# Side-chain swaps in a minibinder for a bacterial ribbon-helix-helix protein

## The covered surface

The binder covers a mostly helical surface of a bacterial ribbon-helix-helix domain-containing protein, where nonpolar patches lie among charged and polar side chains. Two helices of the 85-residue minibinder, and the loops that follow them, face this surface. All structures and effects described here come from computation, and none from experiment.

Target sequence: MLTTTRFLPPEAVMCDIYASTDPSLYQSVARSVRIGGVVTSIKVERHFWQILEDIAAEGGLSLPQFLTQLHDEVIERRGEIGNFASLLRVVCATYLNRQLKP

Starting binder sequence: SNEEEEESEEEEELRARLRRVMQLMKLIMNQYLNGEDVDMDREDVEVLLRIAEEILEEYPDFLDEGEVEEFRRLLERAKARFAAQ

Here is the predicted structure of the unmutated complex.
Amino acid sequence: MLTTTRFLPPEAVMCDIYASTDPSLYQSVARSVRIGGVVTSIKVERHFWQILEDIAAEGGLSLPQFLTQLHDEVIERRGEIGNFASLLRVVCATYLNRQLKP
Amino acid sequence: SNEEEEESEEEEELRARLRRVMQLMKLIMNQYLNGEDVDMDREDVEVLLRIAEEILEEYPDFLDEGEVEEFRRLLERAKARFAAQ
Repeated sequence: MLTTTRFLPPEAVMCDIYASTDPSLYQSVARSVRIGGVVTSIKVERHFWQILEDIAAEGGLSLPQFLTQLHDEVIERRGEIGNFASLLRVVCATYLNRQLKP
Repeated sequence: SNEEEEESEEEEELRARLRRVMQLMKLIMNQYLNGEDVDMDREDVEVLLRIAEEILEEYPDFLDEGEVEEFRRLLERAKARFAAQ
């Protein structure tokens, strides 16, 4: 595995570990999304967009509706938004972790 | 009898779900360690680290030893940064 290449790009290391994983899922994708009445630009990796859509669908919501509800919850709990993109990534991880448990 | 087939299918599904969550968590931990976005709120980092620890504690038998060791090394780096802030 490590026969050559501390000089190979990180992509080669990722391939060794996650060979079945689609590399395009790691591309950052900026999307304009309506949150409440405001169009907001959010940049997260493509895989997170897929998971956010799954979360919304499970709740019977469109993606904008889900993001609006989450946005409002953050304001209520914390008084401010902070780094929303980073929060969304953790929300996705939380969702997937819940799916590990019966 | 047919319980083994159901357990095998359930086990394979669990392994696939573990792969997904670990992949995403490695991405998030790398971003935290590299400072690629505005720093994450401490609350969010705490949730991330707790999830990572739970996965390693609860599911080590479903993962290749190399995968577990690499994930653990990344987690220890993330924990060290968190403690230093």

Each candidate carries one swap in the binder and is compared with the template, the best design up to that point.

## Helix 1 and the far end of helix 2

The swap p.Glu58Asp, in helix 2, is predicted to weaken binding. Glu58 only grazes target Lys101, and the shorter aspartate keeps no lasting contact. The pose shifts, and distant interactions disappear, including the salt bridge from binder Asp41 to target Arg78. That shift may matter more than the local loss.

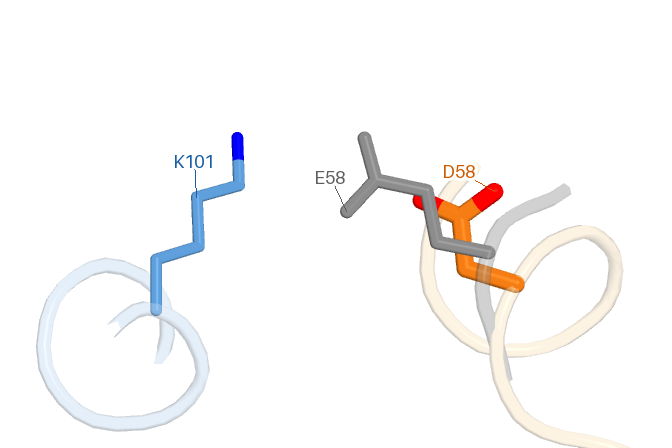
The swap p.Glu58Asp beside target Lys101, with the old side chain gray, the new one orange and target residues blue. Dashes in these pictures mark polar contacts in a single prediction; a bond that most other predictions lack is treated as absent in the text.

In helix 1, p.Gln23Ile ranks worse. Glutamine both rests against target Tyr26 and hydrogen-bonds to it. Isoleucine keeps the packing but has no polar group, so the missing bond is a plausible cost, although other contacts also rearrange.

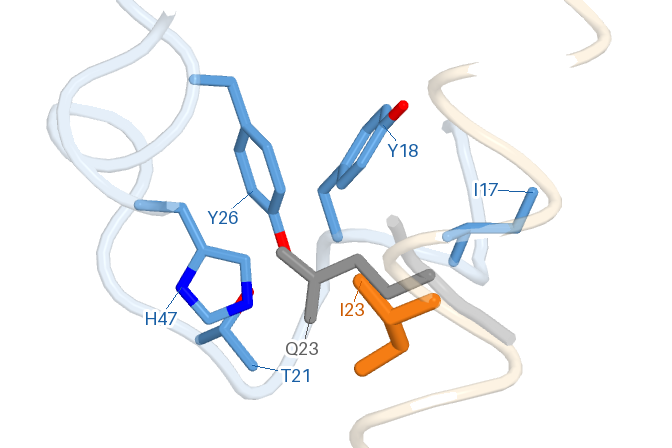
The swap p.Gln23Ile with target Ile17, Tyr18, Thr21, Tyr26 and His47.

The p.Leu18Glu candidate is expected to be a much weaker binder. Both side chains lie against target Leu100, but glutamate brings a charge to a nonpolar contact, which is probably unfavorable. Neighboring binder Arg17 also loses its hydrogen bond to the backbone of target Gln99.

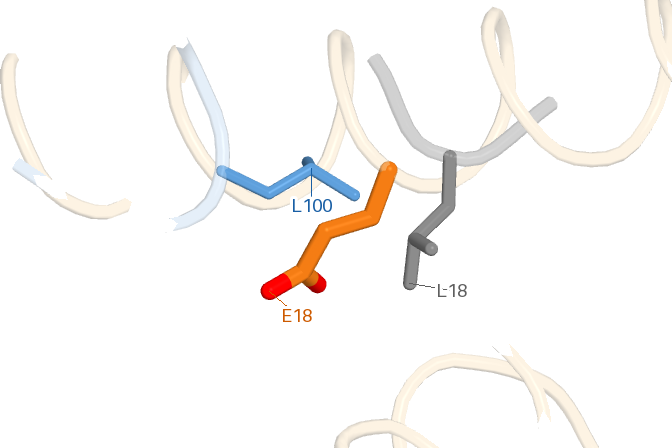
The swap p.Leu18Glu beside target Leu100.

Further along helix 1, p.Ile28Leu is expected to hurt. Either isomer meets target Phe48 and Arg89, so the direct contacts do not explain the result. The altered branching may disturb the fit nearby, since binder Leu24 leaves target His47 and binder Gln31 stops packing against target Arg89.

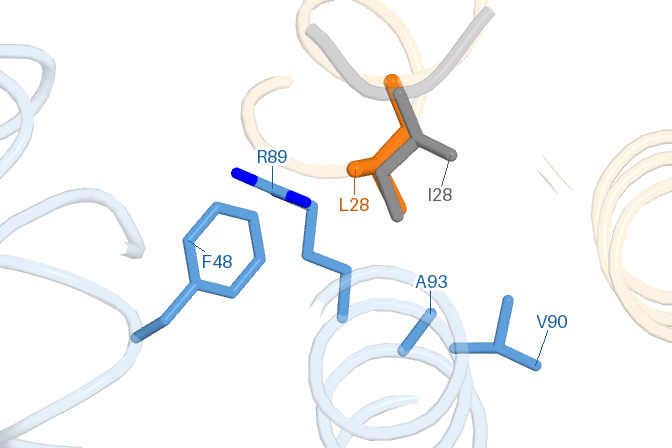
The swap p.Ile28Leu with target Phe48, Arg89, Val90 and Ala93.

With p.Val21Ala, predicted binding is essentially unchanged. Valine nestles against target Leu96 and Leu100, which alanine hardly reaches. Gains elsewhere, such as a salt bridge from binder Arg20 to target Asp54, may offset the loss. The starting design remains the template.

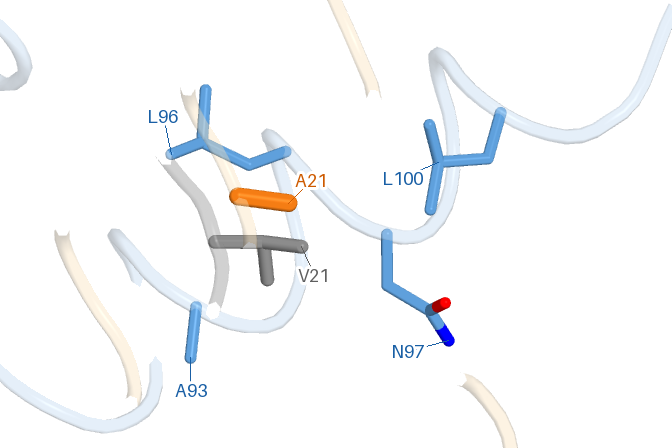
The swap p.Val21Ala with target Ala93, Leu96, Asn97 and Leu100.

## The helical face around target Asn97

In helix 2, p.Ile51Leu is predicted to strengthen binding. Leucine packs against target Thr94 and Asn97 just as isoleucine does, so the contacts offer no clear reason. It may fit the space better, and it generally favors a helix more than β-branched isoleucine does. This candidate becomes the template.

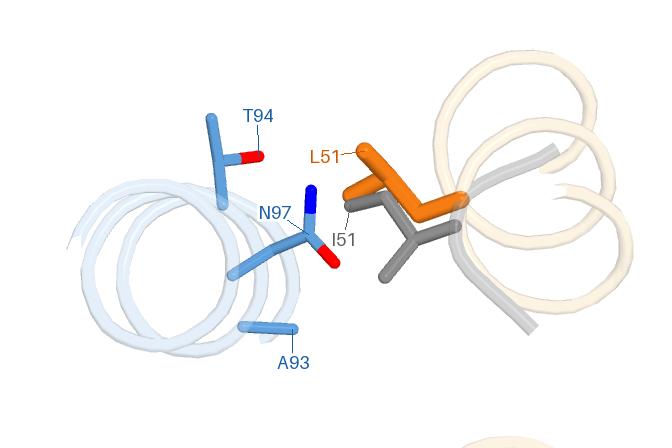
The swap p.Ile51Leu with target Ala93, Thr94 and Asn97.

Back in helix 1, p.Val21His ranks far worse. In this template valine touches target Leu96, while histidine also reaches Ala93, Asn97 and Leu100, and binder Ile55 loses its contact with target Leu100. Because alanine is tolerated here, the likely problem is a bulky, polar ring in a site suited to small nonpolar groups.

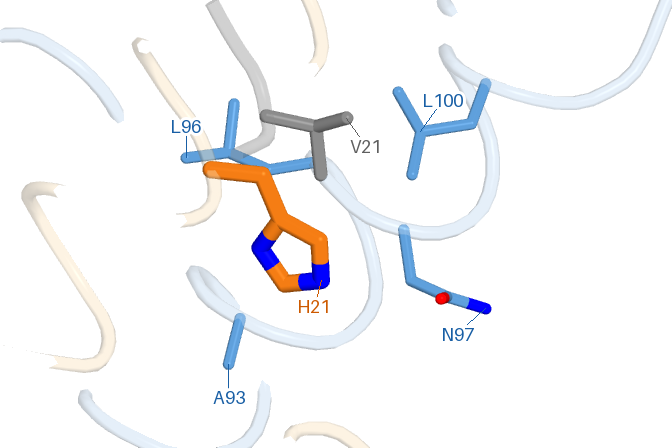
The swap p.Val21His with target Ala93, Leu96, Asn97 and Leu100.

## Polar contacts at the rim

Near the end of helix 1, p.Gln31Trp is predicted to bind much more weakly. The glutamine amide hydrogen-bonds to target Glu45 and Arg89. Tryptophan still leans on Arg89 but makes neither bond, and binder Leu27 loses touch with target Glu45. This charged patch appears to suit a slim polar group better than a large ring.

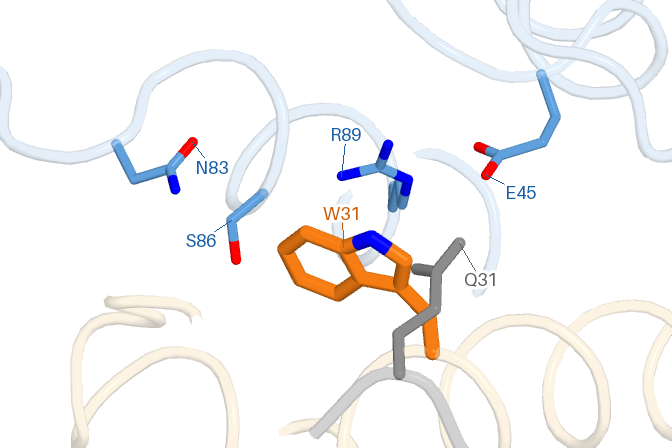
The swap p.Gln31Trp with target Glu45, Asn83, Ser86 and Arg89.

The loop swap p.Asp41Ile is expected to hurt. Aspartate forms a salt bridge with target Arg78, whereas isoleucine merely brushes that residue. Losing the charge pair is the simplest explanation.

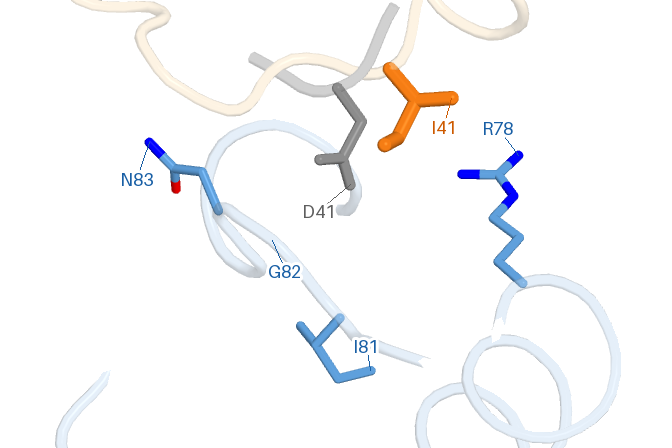
The swap p.Asp41Ile with target Arg78, Ile81, Gly82 and Asn83.

At the opposite end of the interface, p.Arg17Met in helix 1 ranks far worse. Arginine donates a hydrogen bond to the backbone of target Gln99, which a methionine side chain cannot do. The bond may help anchor the helix, but this candidate cannot be placed reliably on the target, so its contacts are unknown.

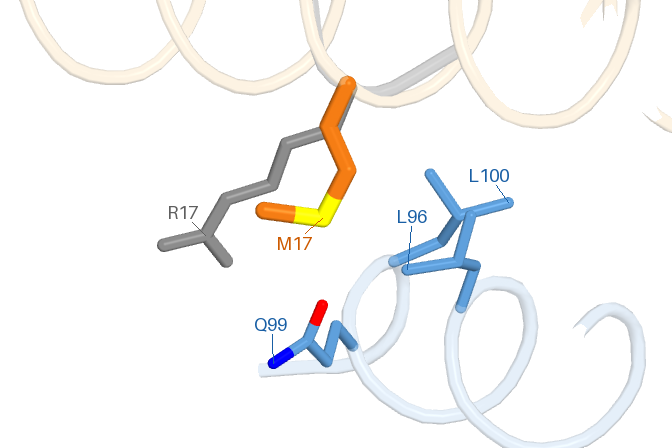
The swap p.Arg17Met, with the variant overlaid on the template's pose, beside target Leu96, Gln99 and Leu100.

## Packing along both helices

The p.Leu51Phe candidate is expected to be a much weaker binder. Phenylalanine meets the same target residues as leucine, Thr94 and Asn97, and new polar contacts even appear further along the binder. The contacts leave the penalty unexplained, although a rigid ring may fit this space poorly.

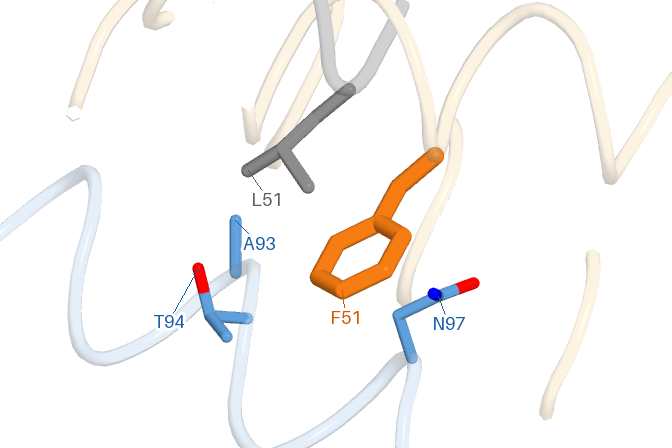
The swap p.Leu51Phe with target Ala93, Thr94 and Asn97.

In helix 1, p.Leu27Tyr is predicted to bind more tightly. Tyrosine preserves leucine's packing against target Tyr26, Glu45 and Phe48 and adds a hydrogen bond to Glu45. A ring tipped with a hydroxyl seems well matched to this partly aromatic, partly acidic site. The swap joins Leu51 in the template.

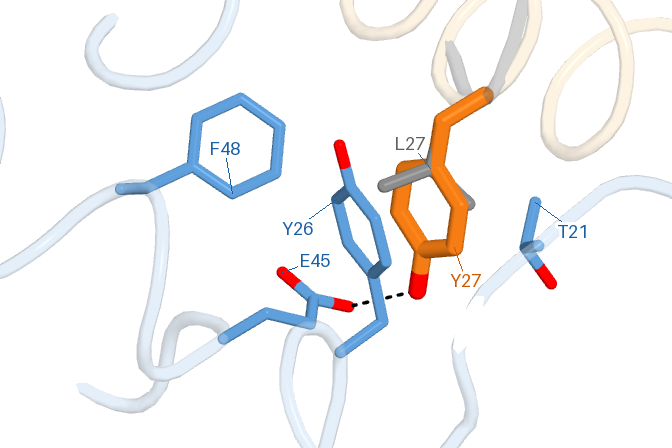
The swap p.Leu27Tyr, with the old binder overlaid on the new pose, beside target Thr21, Tyr26, Glu45 and Phe48.

The helix 2 swap p.Ile55Leu ranks about level with the template and is not kept. Isoleucine touches target Leu100, while leucine finds no consistent partner. Binder Leu51 gains a contact with target Ala93, which may compensate, or the lost contact may simply contribute little.

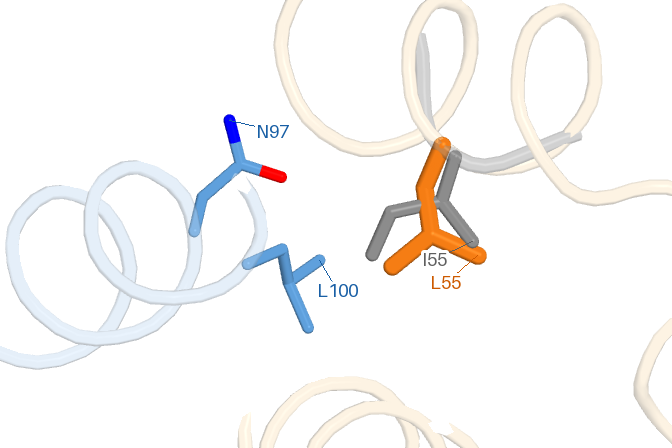
The swap p.Ile55Leu, with the old binder overlaid on the new pose, beside target Asn97 and Leu100.

Near the start of helix 2, p.Glu43Gln is expected to make little difference. In this template glutamate packs against target Arg78 without a salt bridge. Glutamine packs similarly and adds a hydrogen bond to it, suggesting that a negative charge is dispensable at this position.

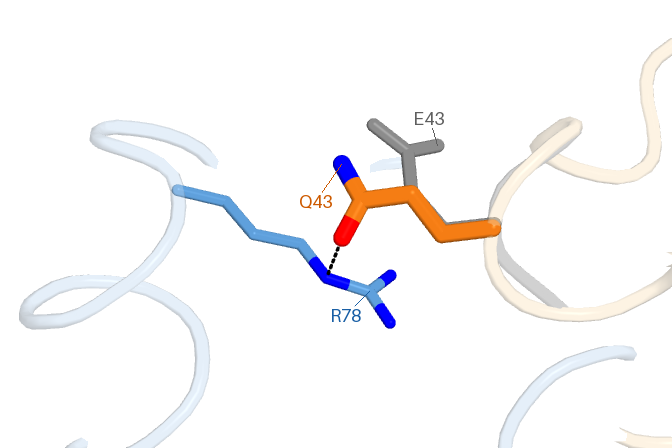
The swap p.Glu43Gln beside target Arg78.

Predicted binding also holds steady with p.Leu51Met. Methionine retains the contacts with target Thr94 and Asn97 and extends to Ala93, which binder Met25 no longer touches. A flexible chain without β-branching seems to serve about as well as leucine, which stays in the template.

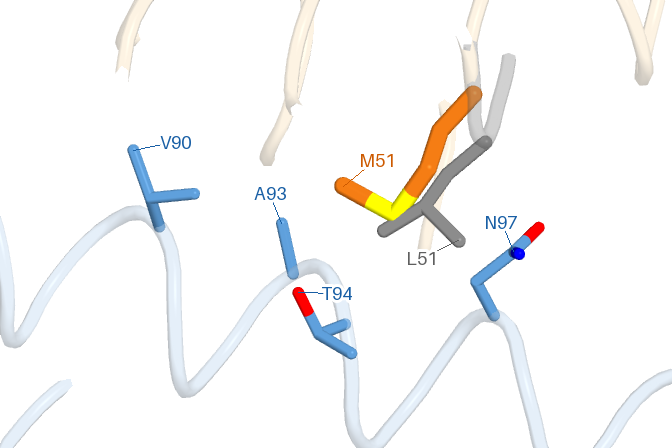
The swap p.Leu51Met with target Val90, Ala93, Thr94 and Asn97.

## The connecting loop and the flanking helices

The loop swap p.Asp39Asn leaves the ranking about the same. Both side chains only skim target Asn83, so removing the charge probably disturbs little. Binder Gln31 stops packing against target Arg89, with no evident penalty.

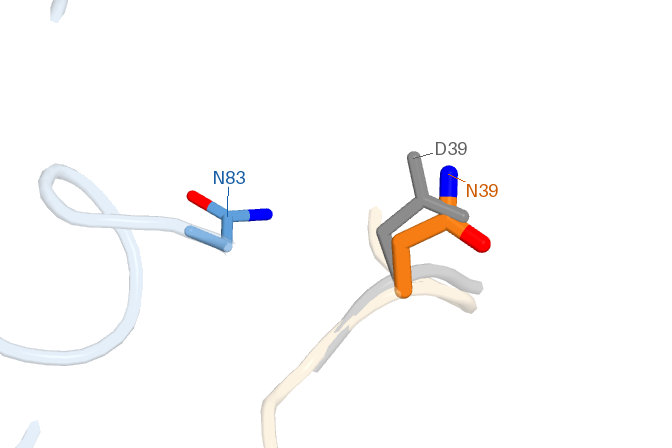
The swap p.Asp39Asn beside target Asn83.

In helix 1, p.Tyr27Ala is predicted to weaken binding greatly. Alanine holds no stable contact, giving up both the packing against target Tyr26, Glu45 and Phe48 and the hydrogen bond to Glu45. Together with the leucine comparison, this suggests that the site rewards bulk as well as a polar tip.

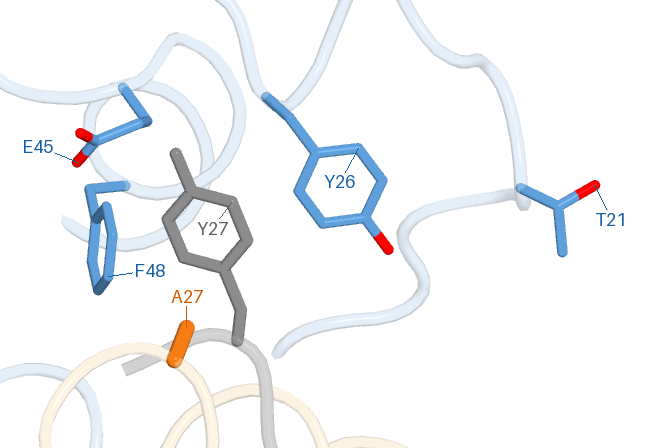
The swap p.Tyr27Ala with target Thr21, Tyr26, Glu45 and Phe48.

The p.Arg50Gly candidate is expected to bind about as well as the template and is not adopted. Neither residue at this helix 2 position engages the target persistently, which fits the neutral result. Glycine does tend to destabilize helices, but no cost shows here.

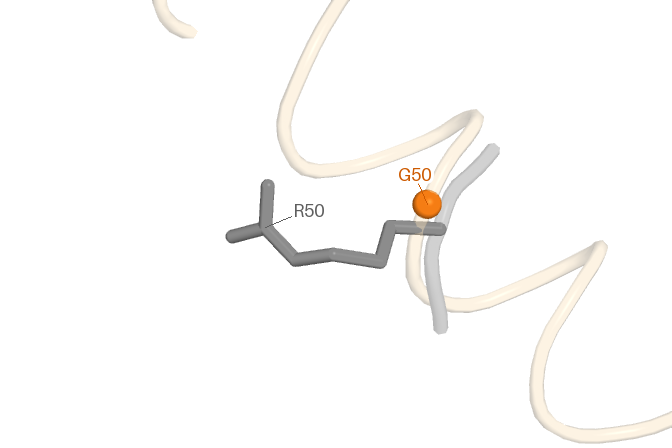
The swap p.Arg50Gly, with no target residue close enough to be drawn.

## The interface as a whole

The best design combines p.Ile51Leu and p.Leu27Tyr. It ranks far better than the starting binder, and its interface is predicted with confidence.

Final binder sequence: SNEEEEESEEEEELRARLRRVMQLMKYIMNQYLNGEDVDMDREDVEVLLRLAEEILEEYPDFLDEGEVEEFRRLLERAKARFAAQ

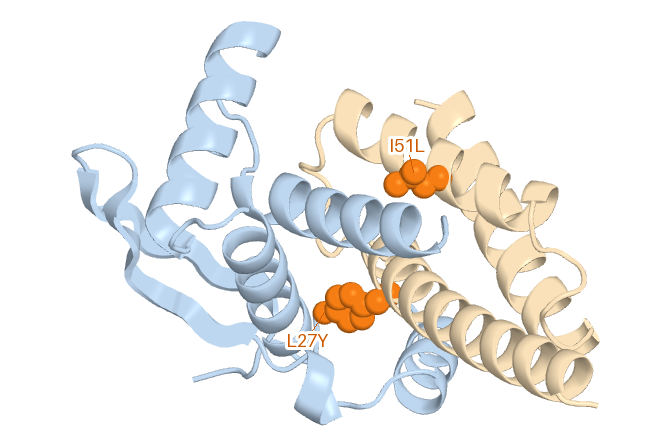
The final complex, with the target pale blue, the binder pale orange and the side chains that differ from the start as orange spheres.

The predictions favor nonpolar packing bordered by specific polar contacts. In binder helix 1, they favor tyrosine at 27 against target Tyr26, Glu45 and Phe48, isoleucine at 28, leucine at 18 against target Leu100, and valine or alanine at 21. In helix 2, position 51 does best with leucine or methionine against target Thr94 and Asn97.

At the rim, they favor binder Arg17 for the backbone of target Gln99, Asp41 for target Arg78, and glutamine at 23 and 31, although the hydrogen bonds of those glutamines are not seen in the final model. Binder Asp37 and Asp44 form salt bridges with target Arg89 and Arg78, respectively, but are untested. Binder positions 39, 43, 50 and 55 tolerate the swaps tried.

The predictions disfavor rings at binder positions 21, 31 and 51, a negative charge at 18, shortening at 27 or 58, and nonpolar replacements at 17, 23 and 41.